Q: How can a binder engage a surface where acidic side chains, which favor water or polar partners, sit among aromatic and aliphatic ones that favor burial? That is the problem at this largely β-strand site on a lipocalin-like domain-containing protein from Parabacteroides.

The target is: MIKKNILGLLFLLSTLCLFNSCEDDPYYDDRYDLTSALCSGTWSETYTTNNGEDCYHVLSFYPDWTGSDYYEFYRGNILVRRTEEAFRWHWDDDNYYYPNSIYMDFPDGTYSYFEDIQIRGFQLRGILDEIDVILTME

The starting nanobody is: EVQLVESGGGLVQPGGSLRLSCTASGMITRILAMGWYRQAPGNQRELAATISNDGSTEYADSVKGRFTISRDKNTVYLQMNSLKPEDTAVYYCHLLRLLPYGLIVDYWGQGTQVTVSS

A model of the two together, with the target as the first chain:
């Protein structure tokens, strides 16, 4: 905090040089780093549905712009339903509200948006089809 | 939020035609089906026509051969030909949508009045 130290002038000049001359374009680097992180593992969470089933959800994004949307549903400890859908995805660069957003295209002709994507530590966060989600890397 | 905007209702003579349209607001994801239900005074709301995301259609028996449903992205149309007085009803746009975790939700328009009378 205290920048009034006399040697702070030298640090201030070094800091300004780092901020002004060595700073990468954060948007471009963020997108590249974000894509790499998104594809680096599988992302899972659990949820209890309104009708009392426990859901295990796994979302995967691959570097070839495909992905997998996988669900298991349990009633008690008994698996009652399992589904998996492949999808194609790309960054939605036309979304001015949420610049880190993904368009997901499914084989049945439907699509999803995964908006405001943030990866921090082992958590993937965002808005999937208007629902706030938090998934953890497996 | 999803909003459905309907148009095309009105007053028409028996034997006439109307074309209803309904547009879902924005880029609505995972649309499973769009369609039209109708409700005459004192009656329950009933299916008139629906079109699924694979293009398959379903019609009430009372409108088969006279009504044609079609869809272009987020907009659904109902072409209503050879209209009869018993077609008089409020017609509601319906949207069936898949949300994460297998959640299926329906959305309804405000309705548009269709009146078939001489």
């Amino acid at each position: 905090m205290i920048k009034k130290n006399i040697l702070g002038l030298l640090f201030l000049l070094s800091t300004l040089c780092l901020f002004n001359s060595c700073e990468d374009d954060p948007y471009y680097d963020d997108r590249y780093d974000l894509t790499s992180a998104l594809c680096s593992g599988t992302w899972s969470e659990t949820y209890t549905t309104n009708n009392g089933e426990d859901c295990y959800h796994v979302l995967s994004f691959y570097p070839d712009w495909t992905g997998s949307d996988y669900y298991e549903f349990y009633r008690g400890n008994i698996l009652v339903r399992r589904t998996e859908e492949a999808f194609r995805w790309h960054w939605d660069d036309d979304n001015y509200y949420y610049p880190n957003s993904i368009y997901m295209d499914f084989p049945d002709g439907t699509y999803s948006y995964f908006e405001d994507i943030q990866i921090r530590g082992f958590q993937l966060r965002g808005i999937l089809d208007e629902i706030d989600v938090i998934l953890t890397m497996e | 939020e999803v909003q459905l905007v309907e148009s095309g209702g009105g007053l028409v003579q028996p034997g006439g035609s109307l074309r209803l349209s309904c547009t879902a607001s924005g880029m609505i994801t995972r649309i499973l089906a769009m369609g039209w239900y109708r409700q005459a005074p004192g009656n329950q709301r009933e299916l008139a026509a629906t079109i699924s995301n694979d293009g398959s259609t379903e019609y009430a028996d009372s409108v088969k051969g006279r009504f044609t449903i079609s869809r272009d992205k987020n907009t659904v149309y109902l072409q209503m030909n050879s209209l009869k007085p018993e077609d008089t009803a409020v017609y509601y746009c319906h949207l069936l949508r898949l949300l994460p975790y297998g959640l299926i939700v329906d959305y309804w328009g405000q309705g548009t009045q269709v009146t078939v009378s001489s």

A: The nanobody approaches mainly through its CDR1 and CDR3 loops. All structures and binding effects described here are computed predictions, not measurements. Numbering runs sequentially along each chain, and the parent sequence means the best design so far.

Q: What does P100R do in CDR3?

A: P100 rests against target L128, D129 and I131. The replacement is predicted to be damaging, and no reliable binding mode emerges. A long, charged side chain may suit this partly hydrophobic patch poorly, or the loop may need proline's rigidity.

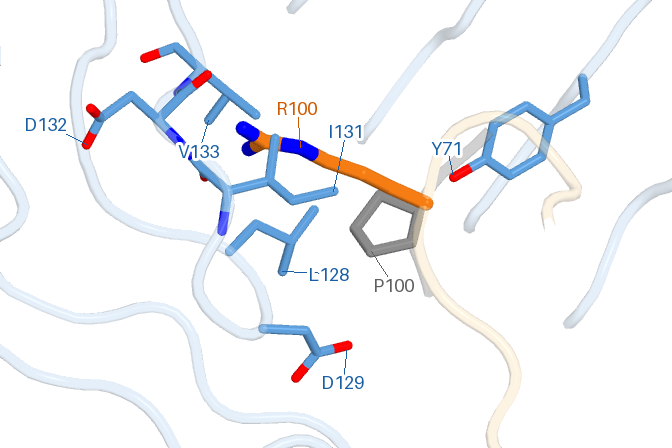
P100R is overlaid on the parent's pose near target L128, D129 and I131, with the old side chain gray, the new one orange and target residues blue. Dashes in these pictures mark polar contacts in a single prediction; the text counts only contacts that most of the models share.

Q: What about I31F with Y101R?

A: I31 in CDR1 grazes target T110. Y101 in CDR3 hydrogen-bonds to target E45, contacts Y47, C55 and H57, and bonds to Y71 through its backbone. The pair is predicted to be tolerated, without gain, so the parent sequence stays. F31 brushes target D108, while R101 forms a salt bridge with E45 and meets I131 and V133. Binder L98 and I104 also pick up target F73 and T49, respectively. These gains may offset the lost tyrosine contacts.

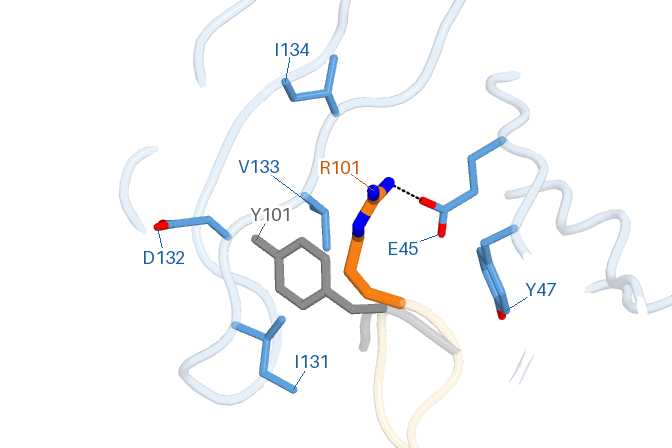
Y101R is shown in the variant's pose near target E45, I131 and V133.

Q: And R30D in CDR1?

A: R30 forms salt bridges with target E85 and D108, lies against F106 and S112, hydrogen-bonds to T110 and pairs backbones with Y111. Aspartate is expected to reduce affinity. The variant has no dependable placement, plausibly because it brings negative charge toward acidic neighbors.

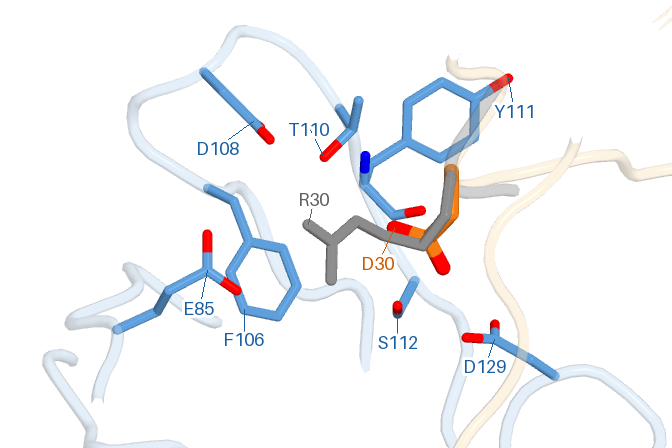
R30D is overlaid on the parent's pose near target E85, F106 and D108.

Q: How do R30V, N53T, P100K and Y101M fare together?

A: R30, P100 and Y101 make the original contacts just described, and N53 in CDR2 leans on target T110. This combination is predicted to be damaging. Its binding geometry is uncertain; lost charge pairing and packing could both contribute, but no replacement can be singled out.

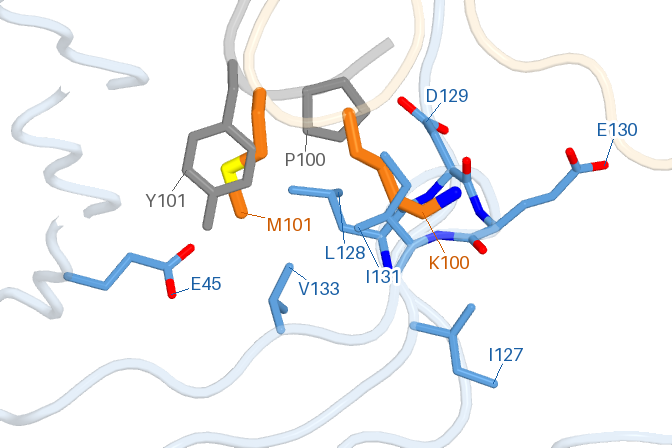
Y101M and P100K are overlaid on the parent's pose near target E45, L128 and I131.

Q: What happens with V105A?

A: V105, in CDR3, has no lasting contact with the target. Alanine is predicted to be advantageous and joins the parent sequence. It makes no lasting contact either, so direct interactions do not explain the gain.

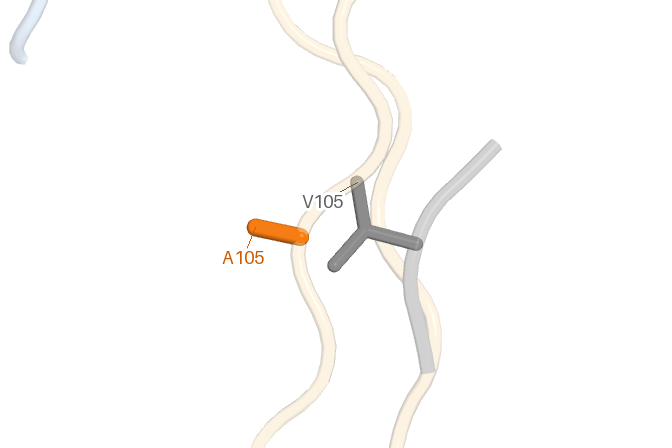
V105A is shown with no target residue close enough to draw.

Q: What does P100R do on this background?

A: Here P100 sits against target L128, I131 and V133. The replacement is expected to reduce affinity sharply. Again no trustworthy complex emerges, reinforcing the inference that compact, rigid proline fits better than arginine.

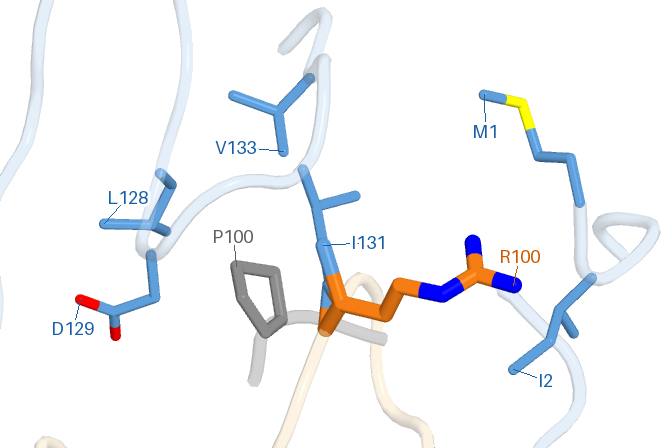
P100R is shown with target L128, D129, I131 and V133.

Q: How about T29S with Y101L?

A: T29 in CDR1 touches target Y111 and hydrogen-bonds to D129. Y101 now bonds to target E45 and the I134 backbone, and nestles among Y47, I131 and V133. The variant is predicted to be strongly damaging, and its contacts cannot be assigned. Serine keeps a hydroxyl whereas leucine does not, but the pair cannot separate their effects.

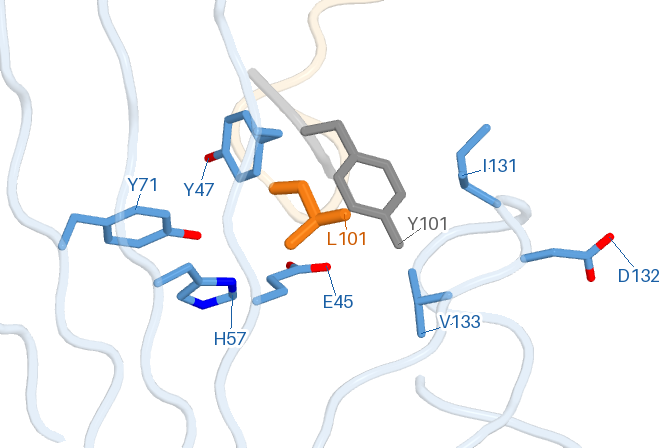
Y101L is overlaid on the parent's pose near target E45, Y47 and I131.

Q: And Y101L alone?

A: Y101 starts from the same bonds and packing. Leucine alone is expected to reduce affinity greatly, leaving no convincing bound arrangement. It could therefore account for the preceding loss. Hydrophobicity seems insufficient here: tyrosine and arginine can both engage target E45 through polar groups, which leucine's side chain lacks.

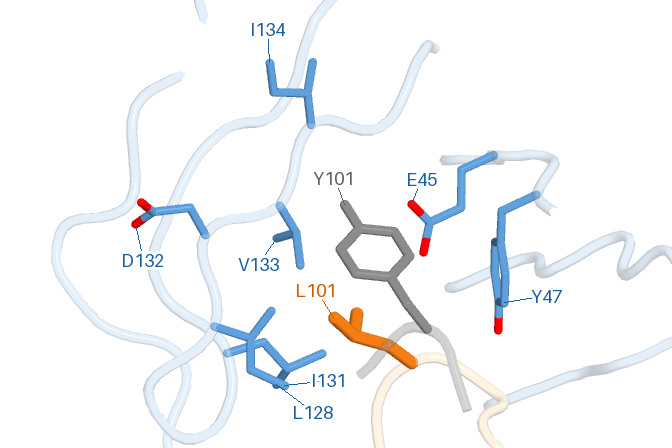
Y101L is shown with target E45, Y47, V133 and I134.

Q: What follows from G55R with P100R?

A: G55 in CDR2 has no persistent partner, while P100 meets target L128, I131 and V133. Together the replacements are predicted to be severely damaging. No clear binding mode remains, and P100R is the likely cause, given its effect alone.

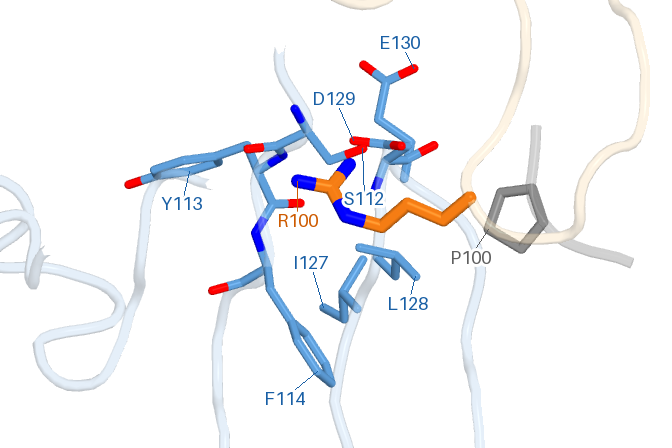
P100R is overlaid on the parent's pose near target L128, D129 and E130.

Q: What about G26R, T29S, G55R and G102Q?

A: G26 in CDR1 and G55 lack stable contacts, T29 meets target Y111 and D129, and G102 in CDR3 skims Y47. This set is expected to enhance affinity, and all four enter the parent sequence. Q102 lies against target Y71 and F73 and hydrogen-bonds to R81 and T83. S29 keeps the D129 bond, and neither new arginine finds a steady partner.

Nearby, binder R30 regains its bridge to target D108, P100 trades V133 for D129, and Y101 trades I131 and V133 for C55. Glutamine's reach and amide offer a plausible explanation, though no variant isolates it.

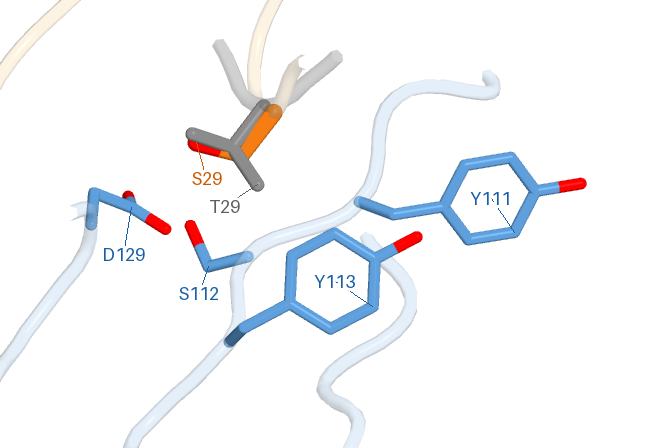
T29S is shown with target Y111, S112, Y113 and D129.

Q: How does the variant with I31F, P100Y, Y101G and Q102G fare?

A: I31 lightly touches target T110, and P100 meets L128, D129 and I131. Y101 engages target E45, Y47, C55 and Y71, while Q102 reaches Y71, F73, R81 and T83. Affinity is expected to fall steeply. The complex is poorly defined, perhaps because the glycines remove interacting side chains and loosen a loop that also loses its proline.

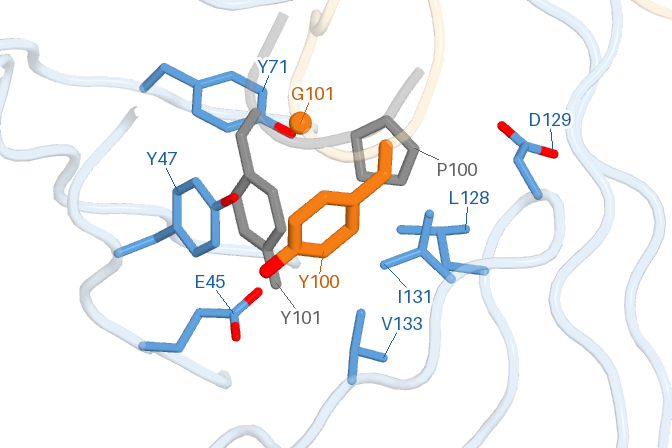
Y101G and P100Y are overlaid on the parent's pose near target E45, Y47 and L128.

Q: And N53L, R97N, L99F and P100A?

A: N53 contacts target T110. In CDR3, R97 forms a salt bridge with target E130, L99 brushes D129, and P100 covers its usual patch. These replacements are predicted to be highly damaging. No placement is credible; losing the charge pair and the proline's constraint may both matter.

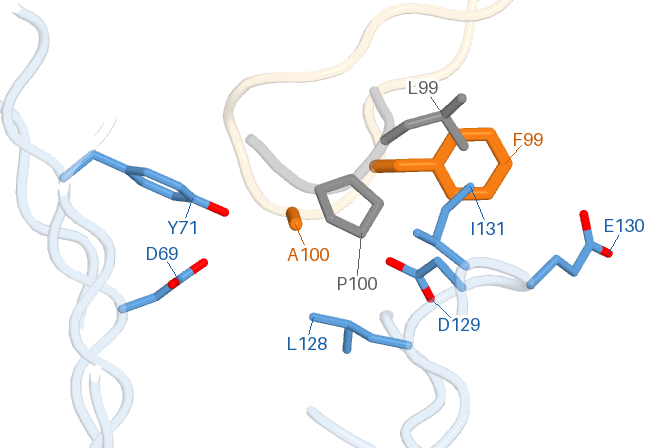
P100A and L99F are overlaid on the parent's pose near target L128, D129 and I131.

Q: What do S29Y, R30L, N53W and L103H do?

A: S29 bonds to target D129, R30 bridges E85 and D108, N53 touches T110, and L103 in CDR3 rests on Y47. The combination is expected to reduce affinity markedly, with no settled geometry. Removing the positive charge at position 30 is one possible reason, as in earlier variants, and crowding by the new rings is another.

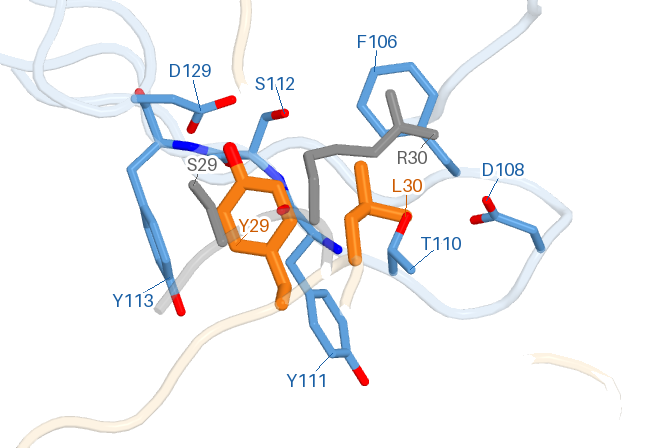
S29Y and R30L are overlaid on the parent's pose near target D108, Y111 and D129.

Q: How about I28V with S29R?

A: I28 in CDR1 has no consistent contact in this parent sequence, and S29 hydrogen-bonds to target D129. The pair is predicted to be strongly advantageous, and both carry forward. The binder shifts: R29 forms salt bridges with target D69 and E85, lies against F106 and pairs backbones with Y111, while V28 only grazes T110, Y111 and Y113.

Binder R30 leaves target E85, F106 and D108 for a bridge to D69. Binder R26 now meets target Y113, and binder M27 pairs backbones with Y111. Arginine probably suits this acidic and aromatic patch, although its effect cannot be separated from that of I28V.

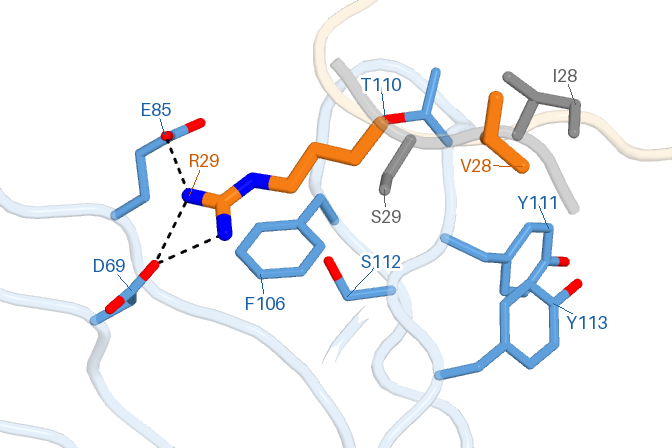
S29R and I28V are shown in the variant's pose near target D69, E85, F106 and Y111.

Q: What happens with M27L and Y101M?

A: M27 touches target Y111 and bonds to its backbone. Y101 hydrogen-bonds to target E45 and contacts Y47, I131 and V133. The variant is expected to reduce affinity, so the parent sequence stands. L27 keeps the backbone bond and touches target T110, but M101 retains only Y47, and binder Q102 loses a hydrogen bond it had acquired to Y47. Losing tyrosine's hydroxyl and ring seems the likelier cause.

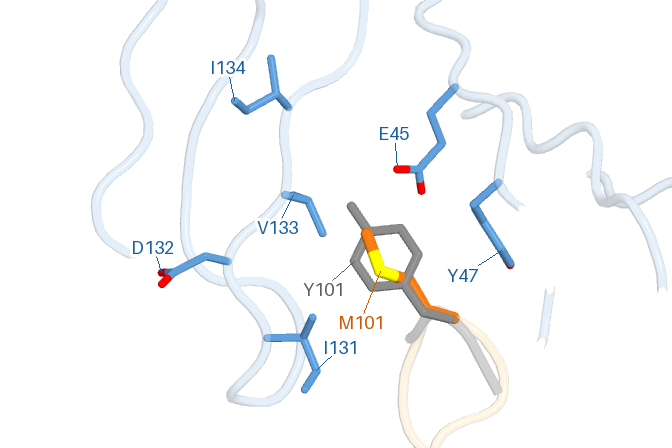
Y101M is shown with target E45, Y47, I131 and V133.

Q: Which design comes out best overall?

A: The one carrying G26R, I28V, T29R, G55R, G102Q and V105A. Together these are expected to enhance affinity greatly over the start, and the modelled interface is well defined.

Its sequence is: EVQLVESGGGLVQPGGSLRLSCTASRMVRRILAMGWYRQAPGNQRELAATISNDRSTEYADSVKGRFTISRDKNTVYLQMNSLKPEDTAVYYCHLLRLLPYQLIADYWGQGTQVTVSS

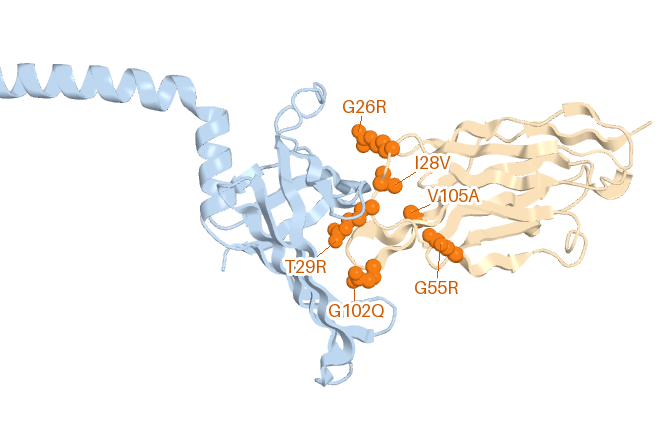
The whole complex shows the target in pale blue and the binder in pale orange, with side chains that differ from the start as orange spheres.

Q: So what does this target want from a binder?

A: In CDR1, the predictions favor arginines at 29 and 30 facing the acidic patch of target D69 and E85, with the backbones of 27 and 29 bonded to target Y111. In CDR3, they favor proline at 100 against target L128 and I131, and a side chain at 101 that both packs and engages E45: tyrosine, or possibly arginine. Glutamine at 102 adds hydrogen bonding and contact with target aromatics, while binder R97 pairs with target D129, though neither is tested alone.

The predictions disfavor aspartate at 30, arginine at 100 and purely hydrophobic replacements at 101. Positive charge appears useful where it can reach a carboxylate without sacrificing packing or loop shape.